The target is a peptide-binding protein from Bacteroidota, or possibly one domain of it. Its site combines a helical face, carrying both charged and aromatic side chains, with neighbouring strands and loops. All structures and outcomes here are model predictions, and experiments might show different effects on binding.

Target sequence: MSLLEKYKALTDAATAAGITDLAVREQEGILYVDGTAADGATKDHLWETYNLIDPNFASADLVLNVNVAANAAVTHAKVITQSSNLNIRKGPGTDQPVVGKAAHGEIITLVNRSNGLWWLVRTADGEEGYCYAQYLEPQP

Starting design, a 63-residue minibinder: MSLEELLEYKLELYEMIQAQFMGEKHGKGSKEEKKMLREMAYENMAKLDMVKAMIAEMEKEMQ

Co-folded model of the target and the binder:
Amino acid sequence: MSLLEKYKALTDAATAAGITDLAVREQEGILYVDGTAADGATKDHLWETYNLIDPNFASADLVLNVNVAANAAVTHAKVITQSSNLNIRKGPGTDQPVVGKAAHGEIITLVNRSNGLWWLVRTADGEEGYCYAQYLEPQP
Amino acid sequence: MSLEELLEYKLELYEMIQAQFMGEKHGKGSKEEKKMLREMAYENMAKLDMVKAMIAEMEKEMQ
């Protein structure tokens, strides 16, 4: 099995996540995956995908070099909680008051992703606030 | 430590573990240096498990 075949799920995930300047090359038995992620949650998703393919990175046959950019143009996200509503908060942080909620599976507008952990969103009903980014999946 | 700081630390641990296993398997270091890299990688894997658990607990409080 080639390294590209072994890591296809990872490189597919990078393409689907909108990684910019994505470069995949194989050299001397190591697959190099370089690129720029819009945010920390996107980078985390790629690392989790890598870990699923090669637990604990023990094969040492891939280098994942994806860095977070300051901003990216993504206008929507899906709420990917397991089943619960996602809190929408007045500001970025768990210490901020909840001002609304978004439903599991709901597609909401991404207003701003410049904070790596807390994204500013807007629901169809016009509620605007911050959600923890790990529960949002950007929609191309 | 905030959830933001924990996620940043989680990502740093991933990168450190990758670099340590790469150095152990492909690096030019001595046998002793490679043993140290492997030990550091396992230590960081234990920290990663702890950080994942901490993040999961905090995320239950955020939902």

The binder engages mainly through its first helix. Its Lys10 forms salt bridges with target Asp44 and Glu48, and its Glu15 with target Lys43. Binder Tyr14 and Gln18 lie against target Trp47, while binder Met22 and His26 reach target Ile30 and Ala60. Each mutant is made from the running best, initially this design, and all mutations are in the binder.

For Ala41Lys, the model expects binding to hold. Neither side chain at this second-helix position makes steady contact with the target. Elsewhere, binder Phe21 settles against target Phe57, while target Val63 and Ile30 lose their contacts with binder Met22 and His26, respectively. The starting design is retained.

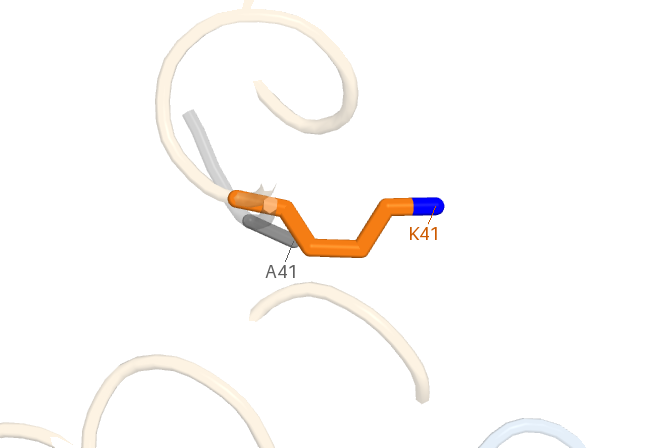
Ala41Lys, with the old side chain gray and the new one orange; target residues, blue in these close-ups, are too distant to appear here. In every panel, a dashed line is a polar contact in that particular model; the text follows the consensus of the predictions, so the two can differ.

The Tyr14Phe+Lys47Ile+Met62Ala mutant is predicted to bind far less avidly than the running best. The model cannot place it reliably, so only the old contacts offer clues. Phenylalanine lacks the hydroxyl through which binder Tyr14 hydrogen-bonds to target Glu48. That loss is a plausible cause, as the other two positions had no steady contact, but it is not tested alone.

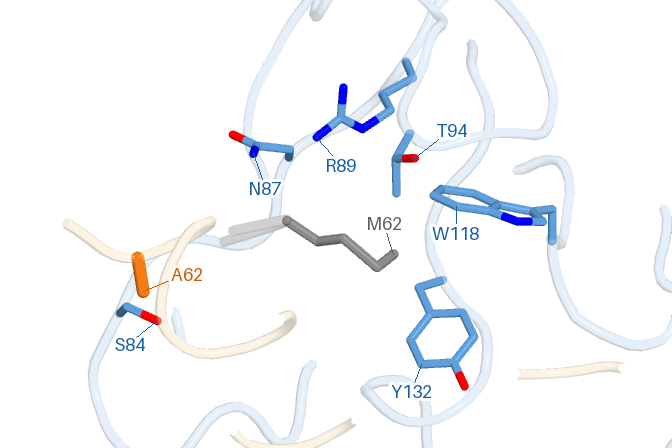
Met62Ala, overlaid on the earlier pose, with target Arg89, Trp118 and Tyr132 among the residues drawn.

For Lys10His+Tyr14Trp+His26Trp, we would expect binding to be much weaker than the running best's. Its binding geometry is unresolved. Histidine, shorter and mostly neutral, is a poor substitute for lysine between target Asp44 and Glu48. The tryptophans also add bulk where binder Tyr14 and His26 made hydrogen bonds, so any of the three could be responsible.

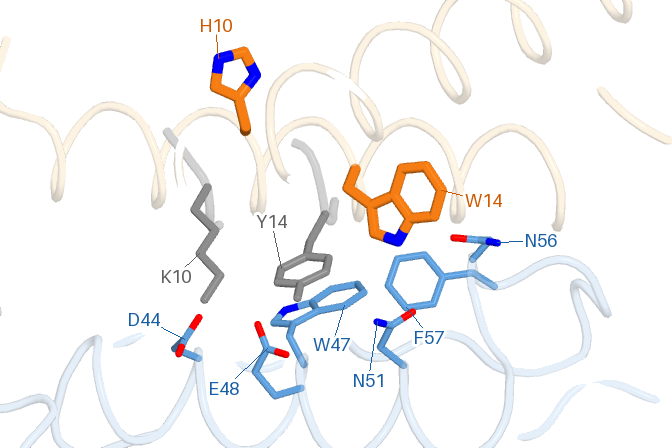
Tyr14Trp and Lys10His, overlaid on the earlier pose near target Asp44, Trp47, Glu48 and Phe57.

Judged against the running best, Lys10Ile+Glu15Leu+Glu59Lys confers greatly diminished predicted binding. No dependable pose emerges. Hydrocarbon side chains at binder positions 10 and 15 cannot form the salt bridges to target Asp44, Glu48 and Lys43, which may leave those charges without partners. Binder Glu59 had no steady contact.

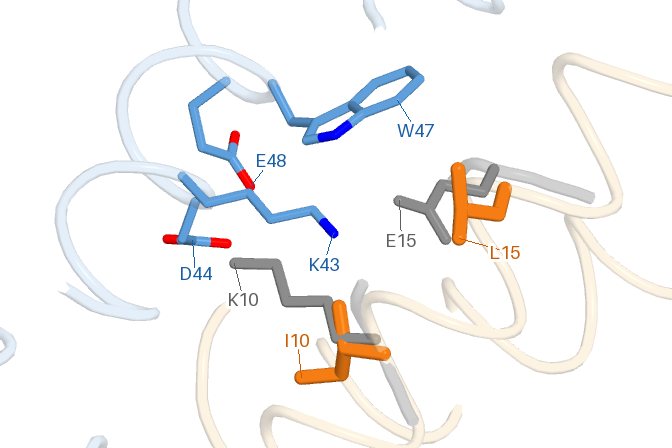
Glu15Leu and Lys10Ile, overlaid on the earlier pose beside target Lys43, Asp44, Trp47 and Glu48.

On Leu7Met+Lys25Ala+His26Gln, the predicted call is much worse. Binder Leu7 rested against target Asp44, and binder Lys25 and His26 against target Ala60, with the histidine also bonding to its backbone. Shortening the lysine and replacing the ring may loosen this end of the interface, although the mutant's placement is too uncertain to tell.

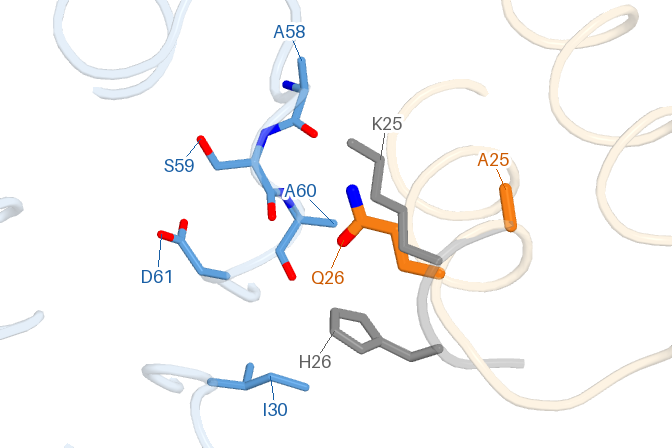
His26Gln and Lys25Ala, overlaid on the earlier pose near target Ile30, Ser59 and Ala60.

For Leu11Tyr+Glu61Ala+Met62Asp, the model expects binding to fall. Of the residues replaced, only binder Leu11 made steady contact, nestling against target Lys43 and Asp44. A large, rigid ring may fit poorly there, but the model offers no firm pose to check.

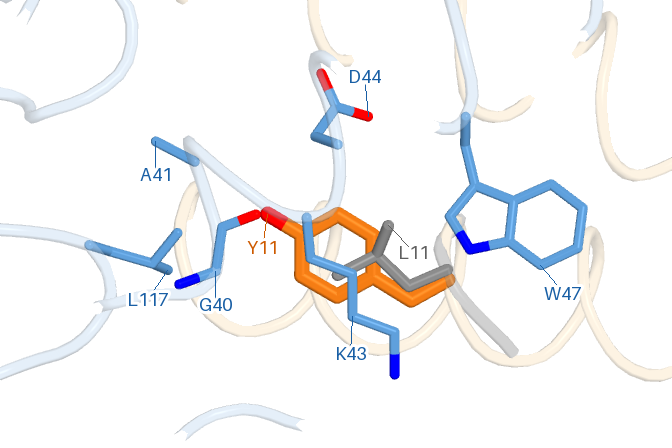
Leu11Tyr, overlaid on the earlier pose by target Gly40, Lys43, Asp44 and Trp47.

The Glu4Met mutant is expected to bind far less avidly than the running best. Binder Glu4 had no steady target contact and the mutant cannot be placed with confidence, so the contacts do not explain this result.

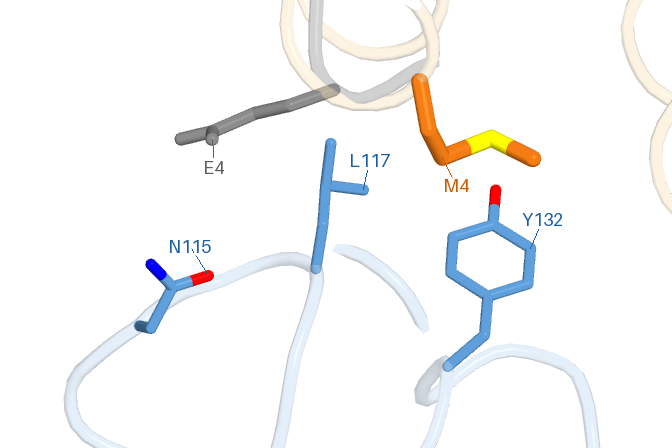
Glu4Met, overlaid on the earlier pose, with target Asn115, Leu117 and Tyr132.

For Leu3Arg+Leu11Tyr+Phe21Tyr, we would expect weaker binding than the running best's. The pose is again uncertain. Binder Leu3 made no steady contact, and binder Phe21 only grazed target Asn56, Phe57 and Ala60. The recurrence of Leu11Tyr casts suspicion on it without isolating it.

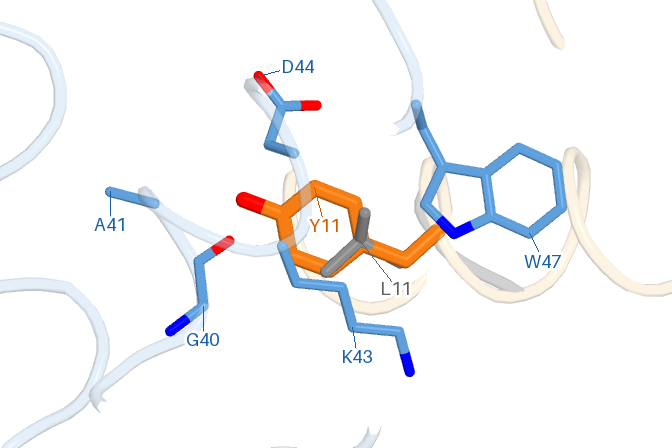
Leu11Tyr, overlaid on the earlier pose next to target Gly40, Ala41, Lys43 and Asp44.

Relative to the running best, Gln18Phe+His26Leu+Glu59Leu confers diminished predicted binding. Binder Gln18 and His26 hydrogen-bonded to the target backbone at Leu64 and Ala60, respectively, and neither new side chain can do so. This may matter, though no trustworthy pose supports the inference. The starting design remains the running best.

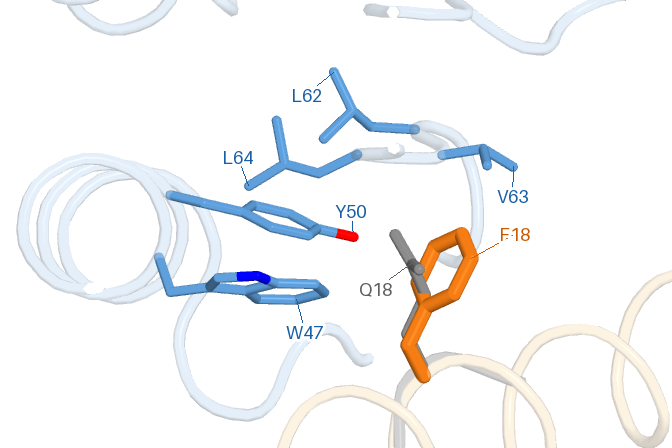
Gln18Phe, overlaid on the earlier pose among target Trp47, Tyr50, Val63 and Leu64.

On Leu7Tyr+Phe21Leu+His26Arg, the predicted call is better. Binder Tyr7 keeps the contact with target Asp44, and Leu21 rests against target Phe57, which the phenylalanine only skimmed. Binder Arg26 still meets target Ile30 and hydrogen-bonds to the backbone of target Gly29 as well as Ala60. Binder Lys52 gains a salt bridge to target Glu48, although packing slips between binder Tyr14 and that glutamate, and between binder Met22 and target Val63. The credit cannot be divided, and all three mutations enter the new running best.

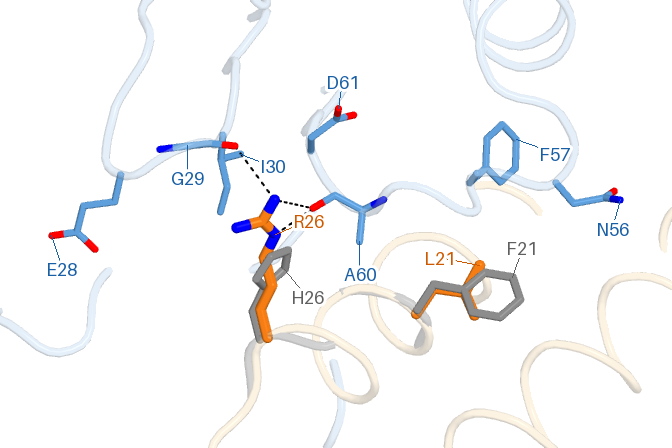
His26Arg and Phe21Leu, with the old binder overlaid on the new pose, near target Gly29, Ile30, Phe57 and Ala60.

For Met58Lys, the model expects binding to hold. Neither side chain engages the target steadily. Binder Tyr14 regains its packing against target Glu48 with no evident benefit, and the mutation is not kept.

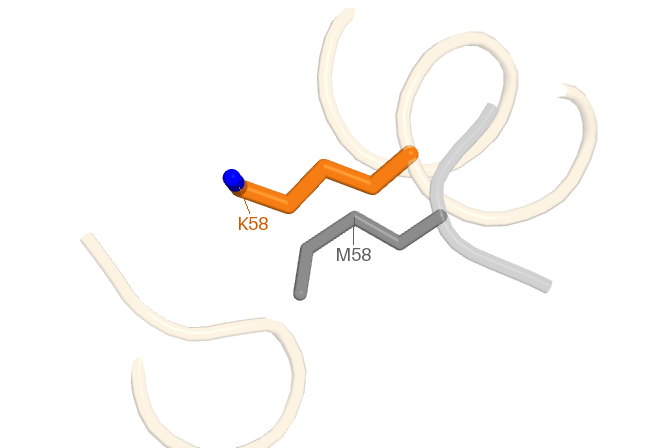
Met58Lys, with no target residue near enough to draw.

The Gln20Asn+Arg26His+Glu61Lys mutant is predicted to bind more avidly than the running best. Binder positions 20 and 61 have no steady contact before or after. The restored His26 gives up the bond to target Gly29 but keeps Ile30 and the Ala60 backbone, suggesting that arginine's extra reach is dispensable. Binder Met22 recovers target Val63, and binder Lys25 bonds to the backbone of target Ser59. No single mutation can be credited, and this mutant becomes the running best.

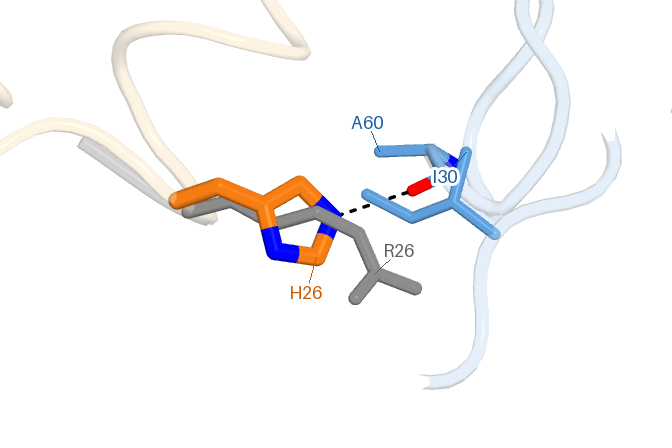
Arg26His, with the old binder overlaid on the new pose, beside target Ile30 and Ala60.

For Leu11Tyr alone, we would expect binding to be much weaker than the running best's. The tyrosine lies against target Gly40 and Asp44 and hydrogen-bonds to the Gly40 backbone, but it abandons the leucine's contact with target Lys43. Binder Lys10 also loses its packing against Asp44. The new bond apparently cannot make up for the disturbed fit, in keeping with both earlier Leu11Tyr mutants, and leucine stays.

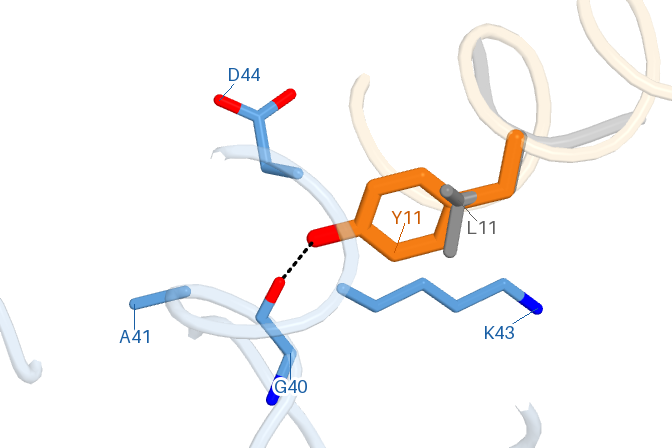
Leu11Tyr, with the old binder overlaid on the new pose, by target Gly40, Ala41, Lys43 and Asp44.

Judged against the running best, Ala41Lys confers improved predicted binding. Where alanine had no steady contact, the long lysine now donates a hydrogen bond to the backbone of target Phe57. The pose shifts: binder Tyr14 touches and hydrogen-bonds to target Asn51, binder Leu21 reaches target Ala58, and binder Lys25 releases target Ser59. The same mutation made no difference in the starting design, so its value seems to depend on the intervening changes. It is carried forward.

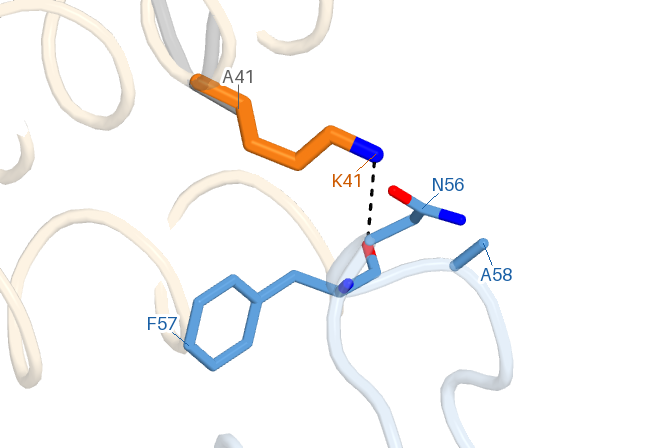
Ala41Lys, with the old binder overlaid on the new pose, near target Asn56, Phe57 and Ala58.

On Leu11Glu+Gln18Phe+Met22Tyr, the predicted call is worse. In a shifted pose, binder Glu11 forms a salt bridge with target Lys43 but leaves Asp44, whose charge it shares. Binder Phe18 meets target Trp47, Tyr50 and Phe57 at the expense of Val63 and the Leu64 backbone bond. Binder Tyr22 merely brushes target Ile30 and Val63, where flexible methionine fitted closely, and binder Glu15 loses its packing against target Trp47. These losses seem to outweigh the gains, and the mutant is set aside.

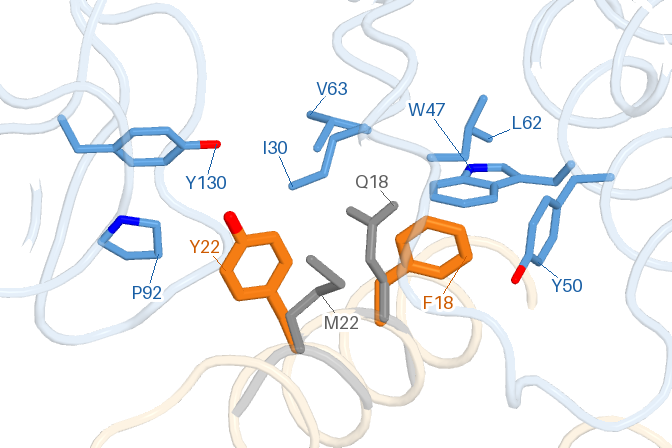
Gln18Phe and Met22Tyr, with the old binder overlaid on the new pose, among target Ile30, Trp47, Tyr50 and Val63.

For Gln18Tyr+Lys41Trp+Lys52Arg, the model expects binding to fall sharply. It finds no reliable arrangement for the complex. Bulky rings replace the binder side chains that bonded to the backbone of target Leu64 and Phe57, a likelier cause than the arginine, which keeps the charge that paired with target Glu48. None of these mutations is kept.

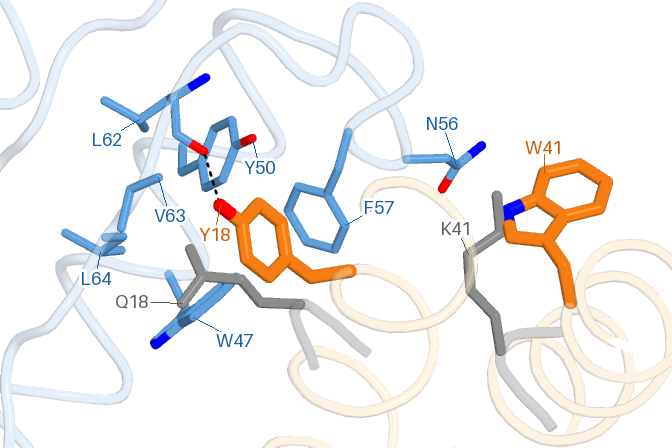
Gln18Tyr and Lys41Trp, with target Trp47, Tyr50, Phe57 and Leu64.

The best design overall is Leu7Tyr+Gln20Asn+Phe21Leu+Ala41Lys+Glu61Lys, with His26 restored. It is predicted to bind far better than the starting design, through a confidently modelled interface.

Final sequence: MSLEELYEYKLELYEMIQANLMGEKHGKGSKEEKKMLREMKYENMAKLDMVKAMIAEMEKKMQ

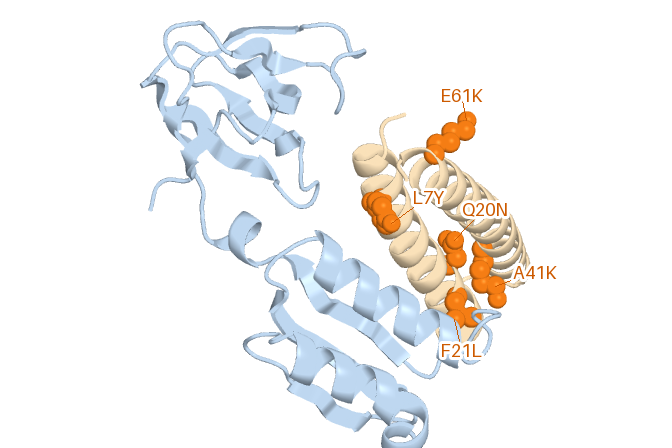
The final complex, with the target pale blue, the binder pale orange and side chains that differ from the start as orange spheres.

The predictions favor a binder that matches the charges on the target's helix, with lysines at positions 10 and 52 facing the Asp44 and Glu48 patch and glutamate at 15 facing Lys43. Between them, binder Tyr14 covers target Trp47 and Phe57 while hydrogen-bonding to Glu48 and Asn51. Nonaromatic hydrophobic side chains supply the close fit: binder Leu11 against target Lys43 and Asp44, Ile17, Leu21 and Met45 around target Phe57, and Met22 against target Ile30, Ala60 and Val63. The target's exposed backbone suits polar partners, namely binder Gln18 for Leu64, His26 or Arg26 for Ala60 and, in the right setting, Lys41 for Phe57.

The clearest changes to avoid are tyrosine at binder position 11 and, for reasons unexplained, methionine at 4. The predictions also disfavor removing the salt bridges or putting aromatic rings at 18, 22 or 41, though that evidence comes only from combined mutations.